Side-chain requirements of a minibinder for (3R)-hydroxymyristoyl-[acyl carrier protein] dehydratase

The target was a (3R)-hydroxymyristoyl-[acyl carrier protein] dehydratase from Vibrionales, a type of enzyme involved in fatty acid synthesis. Its binding site combined loops, a helix and the edge of a sheet.

Target sequence: MSTKRKPTVLASQVDGHSATLQLRVDHDLLDFSGHFTHFPLLPGVTQIDWAMFYGQTLLQCPAAFKGMEVIKFQEPILPDAQVTLSLVWDESKAKLQFSYTSSRDGERVSHSSGKMKLGASSD

Starting 63-residue binder: DNFFFYFNFNAMLNMESLRVVLSIPDLLFAARETKDPEEKRRLYEKAQRLTREFKERMRREQQ

Predicted starting complex, target first:
């Protein structure tokens, strides 16, 4: 039984407060289990969790979630998809912007995007 | 070509509201594509219920 909850990172680049990751969304991720039986798709919450995780590990973002705005979900991410996660950390506003995109027949596909307010876990 | 679904919010959402909001597009995408009629109906009905709950929460928070 799979315990996998992270994608395969095919490549990543960090440039200042920005990161770009090429991900393979493996079909055996636990996140697909029961979501949904007749049409598996990557949960919206999982997309947020990964953006926060990579923001912490690649951009040194604070760990605590303080809120979120400007949320768009335009196209589901399906098992075995290859997607680009783009992250931009705005330290002055303490906001992490993310977007998930892919390419279909040479054209850009937008899956989701949003901004997260992050902070320290303690006061 | 494909239909798409999005939420665009200009208000800061806490984690509890976020969990509700993020479930709605997931359910709608799945309901659109699922061929099993009982599952399709169940997914749409859940998405409709969560949409009503979210709108009511946002309305109360404006008071």
């Amino acid at each position: 039984m799979s315990t996998k909850r992270k994608p395969t990172v095919l490549a990543s680049q960090v440039d200042g407060h920005s990161a770009t990751l090429q991900l393979r969304v493996d079909h055996d991720l636990l996140d697909f289990s029961g979501h949904f039986t007749h049409f598996p798709l990557l949960p919206g919450v999982t997309q947020i969790d990964w953006a926060m995780f990579y923001g912490q590990t690649l951009l040194q973002c604070p760990a605590a979630f303080k809120g979120m705005e400007v949320i768009k979900f335009q196209e589901p991410i399906l098992p075995d998809a290859q997607v680009t996660l783009s992250l931009v950390w705005d330290e002055s506003k303490a906001k992490l912007q993310f977007s998930y995109t892919s390419s279909r027949d040479g054209e850009r596909v937008s899956h989701s995007s949003g901004k997260m307010k992050l902070g320290a876990s303690s006061d | 070509d494909n239909f798409f679904f999005y939420f665009n919010f200009n208000a800061m959402l806490n984690m509890e509201s976020l969990r509700v909001v993020l479930s709605i597009p997931d359910l709608l995408f799945a309901a659109r594509e699922t061929k099993d009629p009982e599952e399709k109906r169940r997914l749409y009905e859940k998405a409709q219920r969560l949409t009503r709950e979210f709108k009511e929460r946002m309305r109360r928070e404006q008071q």

On the target, the site ran from Phe65 and Met68, past the helical Gly44, Val45 and Ile48 and the strand residue Phe73, to loops bearing His35, Phe36, Phe39 and Gln74 to Pro76. The binder laid its first helix across this surface, with its first strand and second helix at the margins. All complexes described here were modelled, so every binding outcome is a prediction rather than a measurement. Each design was built on, and compared with, the best so far, termed the incumbent.

1. F5Y left predicted affinity essentially unchanged. In the binder's first strand, Phe5 had only grazed target Phe73, and Tyr5 similarly grazed target Ile71, while binder Tyr6 lost contact with target Lys72. The added hydroxyl apparently found no useful partner.

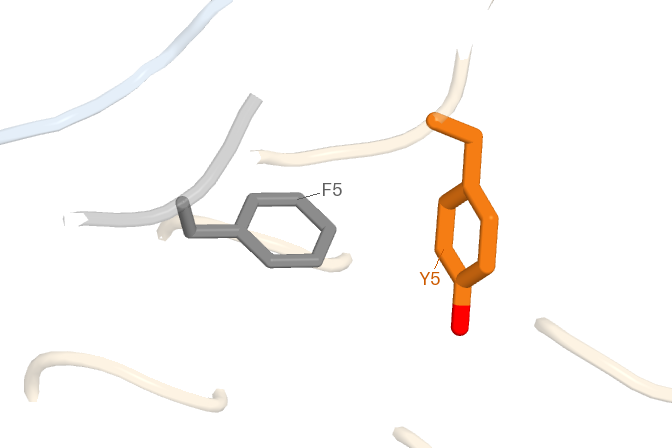
F5Y, with the old binder overlaid on the new pose and the old side chain gray, the new orange; target residues, blue elsewhere, are too distant to be drawn. Each close-up shows one of several predicted models, with close polar atoms joined by dashes; the description keeps to bonds found in a majority of the models.

2. A30S scored level with the incumbent. Serine in the first helix rested against target Phe36 as alanine had, suggesting that a small side chain fitted here with or without a hydroxyl.

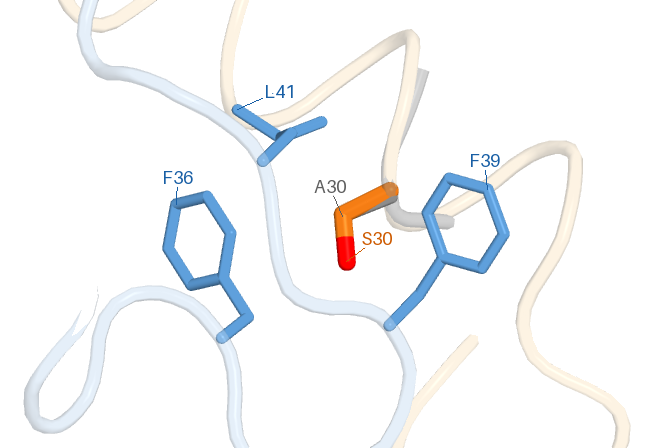
A30S beside target Phe36, Phe39 and Leu41.

3. F5L made no appreciable difference in silico. Leucine brushed target Ile71, Lys72 and Phe73 without settling against them. With tyrosine also tolerated, the side chain at binder position 5 seemed to contribute little.

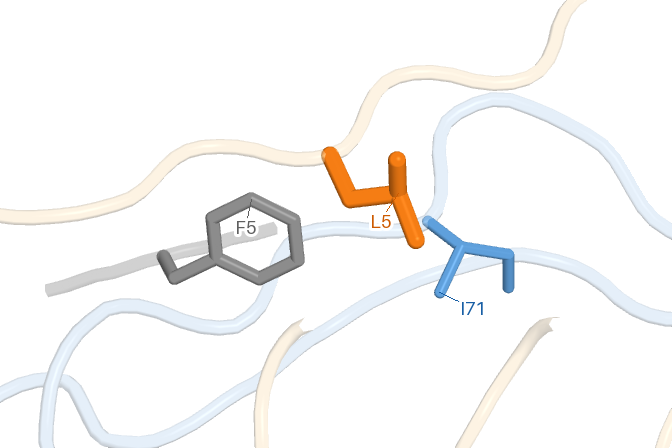
F5L near target Ile71, with the old binder overlaid on the new pose.

4. With D1Q, the modelled interaction held steady. The binder's terminal aspartate had no persistent contact, and glutamine only skimmed target Glu75. Removing a negative charge so far out on the periphery probably mattered little.

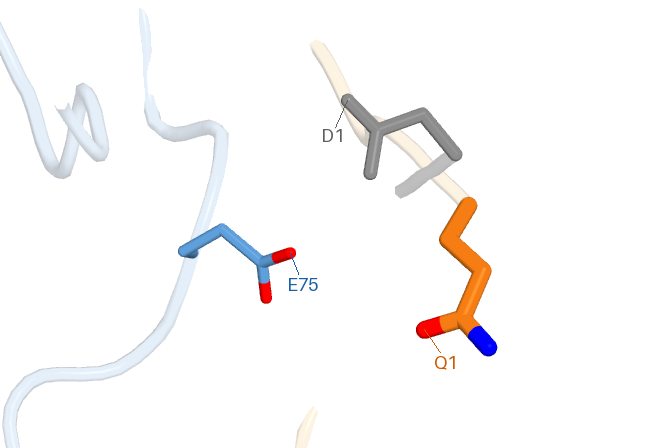
D1Q near target Glu75, with the old binder overlaid on the new pose.

5. D1W/M12V performed on a par with the incumbent in silico. Binder Trp1 remained unengaged. In the loop before the first helix, Met12 had lain against target Gly67 and Lys117, whereas the shorter valine met target Lys66, and binder Tyr6 picked up target Val70. The contacts were rearranged without evident benefit, and the starting binder stayed the incumbent.

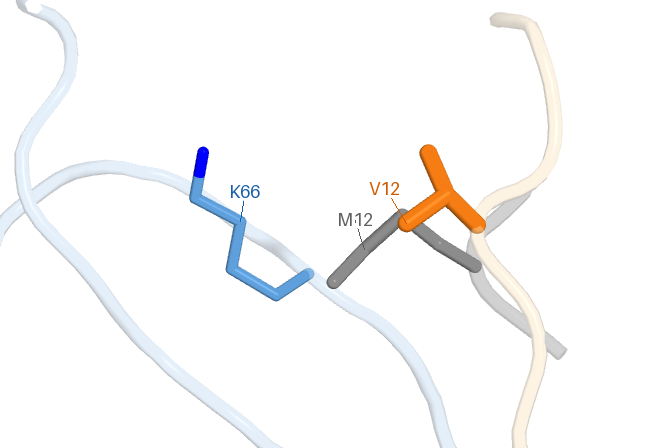
M12V beside target Lys66, with the old binder overlaid on the new pose.

6. L22A/E33L was predicted to stabilize the complex and became the incumbent. Binder Leu22 had contacted target Gly44, Val45, Ile48 and Phe73; alanine kept only Gly44 and Phe73, while binder Leu18 now reached Ile48. Further along the first helix, leucine replaced glutamate against target Phe39. A smaller residue may have let the helix seat better, and a nonpolar one should suit an aromatic ring, but neither substitution was tested alone.

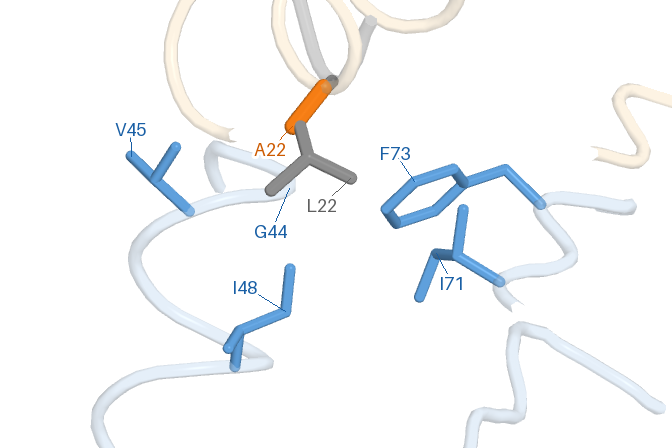
L22A among target Gly44, Val45, Ile48, Ile71 and Phe73.

7. Predicted affinity fell with D26E/A30T. Like Asp26, binder Glu26 hydrogen-bonded to target His35 and the Gly44 backbone, and Thr30 still met target Phe36. However, binder Ala22 lost target Gly44, and binder Phe29 lost target Phe73 and Gln74. New contacts from binder Phe3 and Met12 did not compensate. Both replacements were larger and may have nudged the helix out of position.

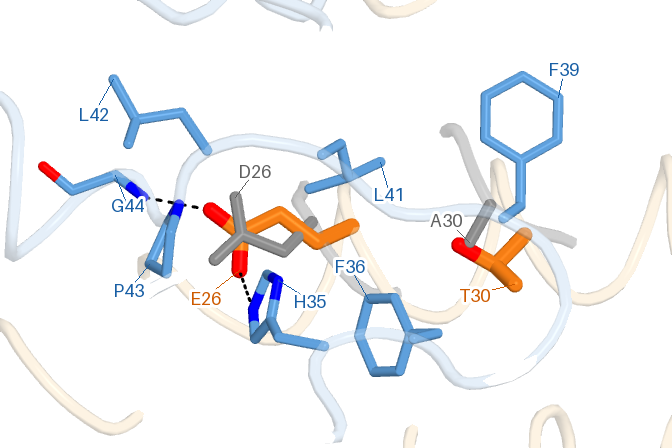
D26E/A30T near target His35, Phe36, Pro43 and Gly44.

8. M15S/L27I scored below the incumbent. Near the start of the first helix, Met15 had rested on target Phe65, which serine scarcely reached. Binder Ile27 preserved the contact with target Phe36, but binder Leu43 lost it, and Ala22 parted from target Gly44. Lost hydrophobic cover, a β-branched residue in the helix, or both could have been responsible.

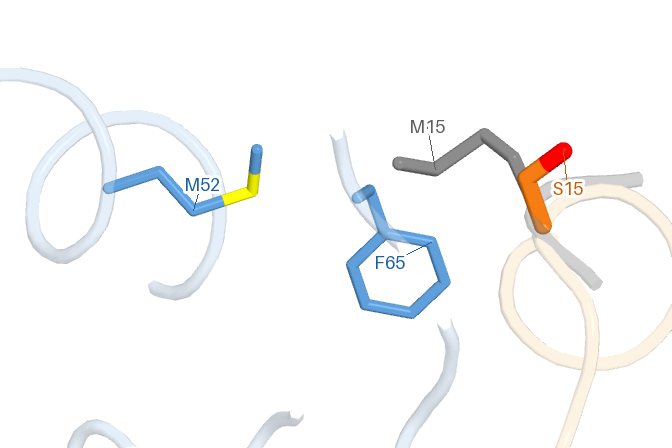
M15S near target Met52 and Phe65.

9. V21I/S23L neither stabilized nor destabilized the modelled complex. Both original residues, though in the first helix, lacked steady target contacts. Isoleucine gained none, and leucine only glanced off target His35 and Phe36, so the added nonpolar bulk probably remained largely unburied.

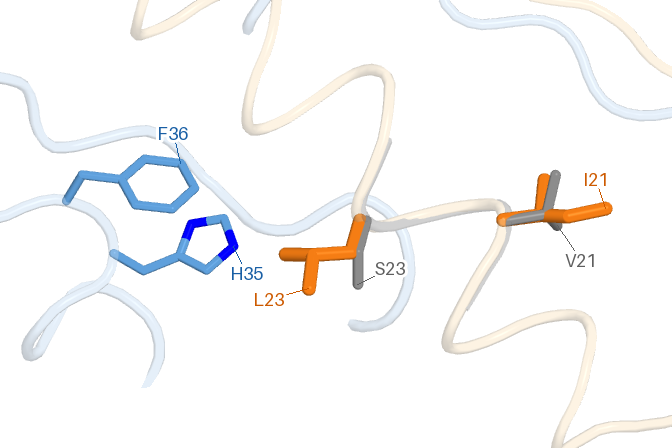
V21I/S23L with target His35 and Phe36.

10. The modelled interaction became much weaker with A22M/F29W. Methionine kept alanine's contacts with target Gly44 and Phe73 and extended to Val45, Ile48 and Ile71. Tryptophan retained target Phe73, Glu75 and Pro76 but exchanged Gln74 for Leu41. Broader contact therefore did not ensure a better prediction; enlarging both residues beside target Phe73 may have crowded the interface.

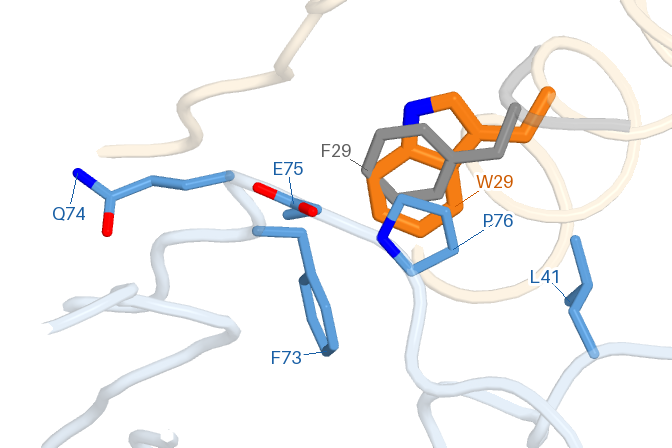
F29W among target Leu41, Phe73, Gln74, Glu75 and Pro76.

11. P25M outperformed the incumbent in silico and replaced it. Both proline and methionine lay against target Phe73, but methionine offered a flexible nonpolar chain and restored a backbone hydrogen-bond donor within the first helix. Binder Met12 and Leu18 gained target Met68 and Ile71, respectively, and binder Arg32 formed a salt bridge with target Glu75, although binder Glu39 left target His38. These distributed changes suggested a more favorably shaped helix.

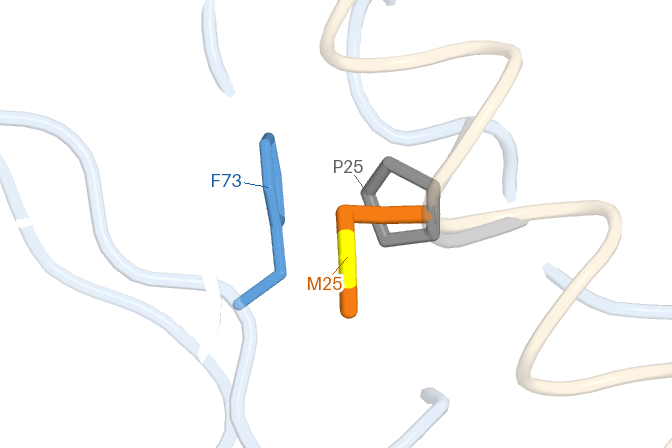
P25M against target Phe73.

12. K46E had no discernible effect on predicted affinity. Neither lysine nor glutamate at this position in the binder's second helix made steady target contact, which probably explained why charge reversal was tolerated.

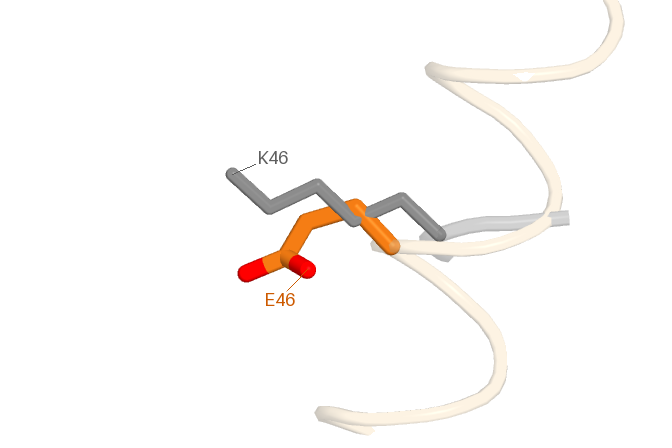
K46E, with no target residue close enough to be drawn.

13. Predicted affinity rose with L27A/F29W, which became the incumbent. Alanine largely gave up leucine's contact with target Phe36, and tryptophan lay along target Gln74, Glu75 and Pro76 without phenylalanine's contact with Phe73. Binder Leu13 gained target Ile71, binder Asp36 met target His38, and binder Glu39 hydrogen-bonded to the target Thr37 backbone, while the Arg32 salt bridge disappeared. Trimming position 27 may have let the binder approach this loop. Design 10 had also contained Trp29, so its poor result more likely reflected Met22 or the surrounding context than tryptophan itself.

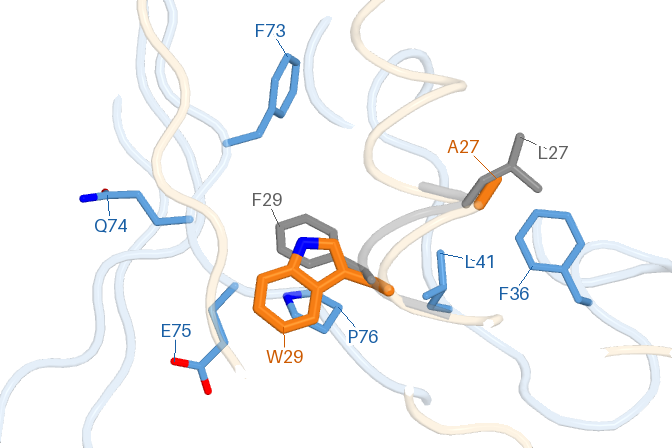
L27A/F29W with target Phe36, Leu41 and Phe73 to Pro76.

14. M15W/W29F scored about the same as the incumbent. Binder Trp15 extended beyond target Phe65 to Val45, Ile48 and Met52, and Phe29 recovered target Phe73, but binder Leu13 lost target Ile71. Either both positions tolerated these alternatives, or a gain at one offset a loss at the other.

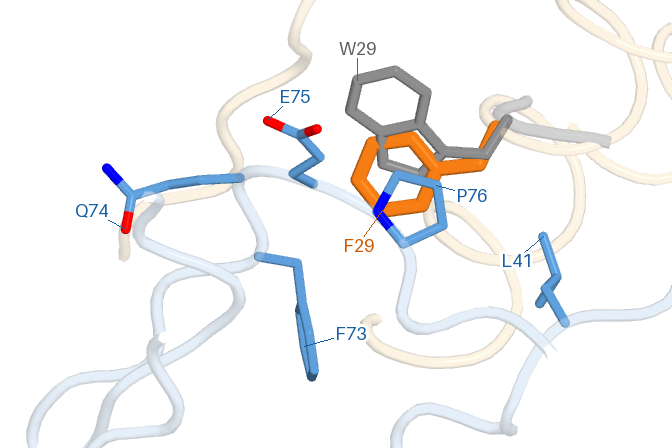
W29F beside target Leu41 and Phe73 to Pro76.

15. L18V/Y44F left the modelled interaction about as strong as before. Binder Leu18 had nestled among target Ile48, Phe65, Met68 and Ile71, of which valine retained only Met68. Position 44, in the binder's second helix, remained out of contact. The contacts did not explain why so much packing could be spared.

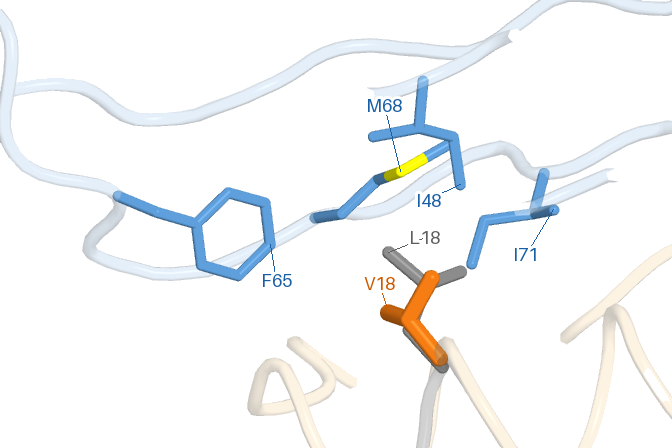
L18V with target Ile48, Phe65, Met68 and Ile71.

16. L13Q/A22L was predicted to destabilize the complex. Binder Leu13 had rested on target Ile71 and formed a backbone-to-backbone hydrogen bond with target Met68; glutamine lost both and merely skirted target Phe65 to Gly67. Binder Leu22 added target Val45, but binder Met12 lost target Gly67 and Glu69, and binder Leu18 lost target Ile48. A loosened loop, renewed bulk at position 22, or both plausibly accounted for the decline.

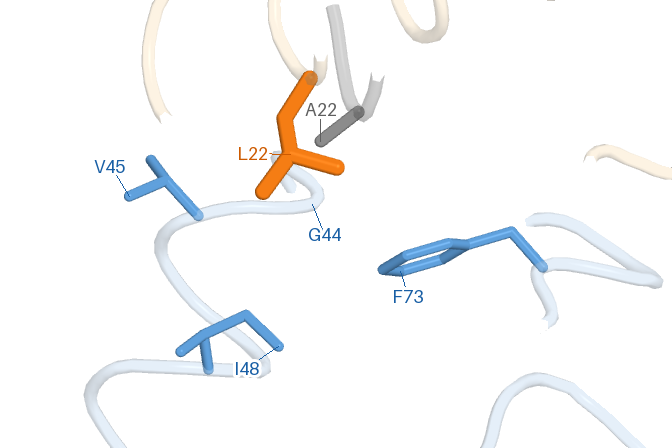
A22L among target Gly44, Val45, Ile48 and Phe73.

17. A27Y/T34I underperformed the incumbent in silico. Tyrosine restored firm contact with target Phe36. Just past the first helix, Thr34 had lightly touched target His38 and Phe39, and isoleucine brushed only Phe39. Binder Trp29 gained target Leu41 and a hydrogen bond to the target Gln74 backbone, and binder Ala22 gained target Val45. However, binder Leu13 and Leu18 both lost target Ile71, and binder Asp36 lost target His38, suggesting that the added bulk had shifted the binder.

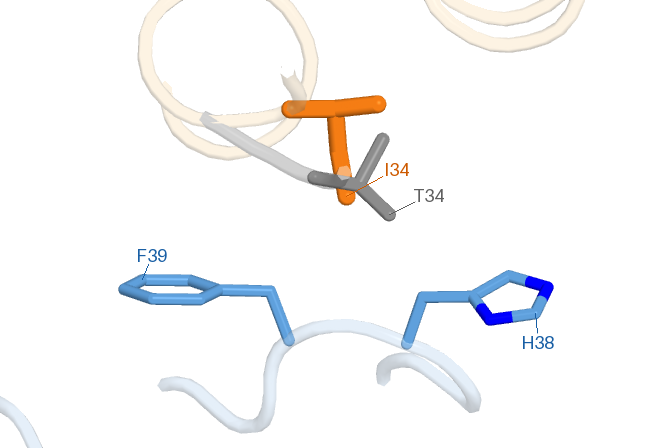
T34I near target His38 and Phe39.

The best binder was design 13, which carried L22A/P25M/L27A/F29W/E33L. It scored far above the starting binder, and its interface was predicted with confidence.

Final binder: DNFFFYFNFNAMLNMESLRVVASIMDALWAARLTKDPEEKRRLYEKAQRLTREFKERMRREQQ

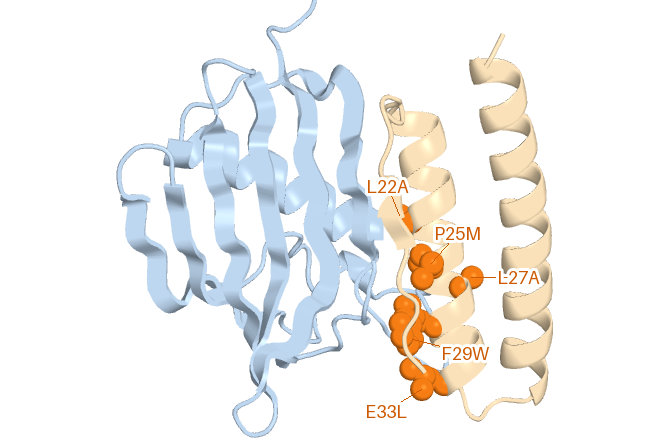
The final complex, with the target pale blue, the binder pale orange and side chains that differ from the start shown as orange spheres.

Overall, the predictions favored a closely seated helix with nonpolar side chains at binder positions 13, 15 and 18, facing the target surface formed by Ile48, Phe65, Met68 and Ile71. Methionine outperformed proline at position 25 against target Phe73, the only gain attributable to a single substitution. The best model also placed an aromatic ring at position 29 along target Gln74 to Pro76, and leucine at position 33 against target Phe39. Its polar anchors included binder Asp26, bonded to target His35 and the Gly44 backbone, and binder Glu39, bonded to the target backbone from Thr37 to Phe39. Binder Phe5 and Leu13 added backbone hydrogen bonds to target Phe73 and Met68, respectively.

Small residues appeared to be favored at binder position 22, opposite target Gly44, and at positions 27 and 30, beside target Phe36. The predictions argued against adding bulk there, lengthening Asp26, or making positions 13 and 15 polar, although each of these inferences rested on paired substitutions. Changes at the binder's peripheral positions 1, 5, 21, 23, 44 and 46 brought no predicted benefit.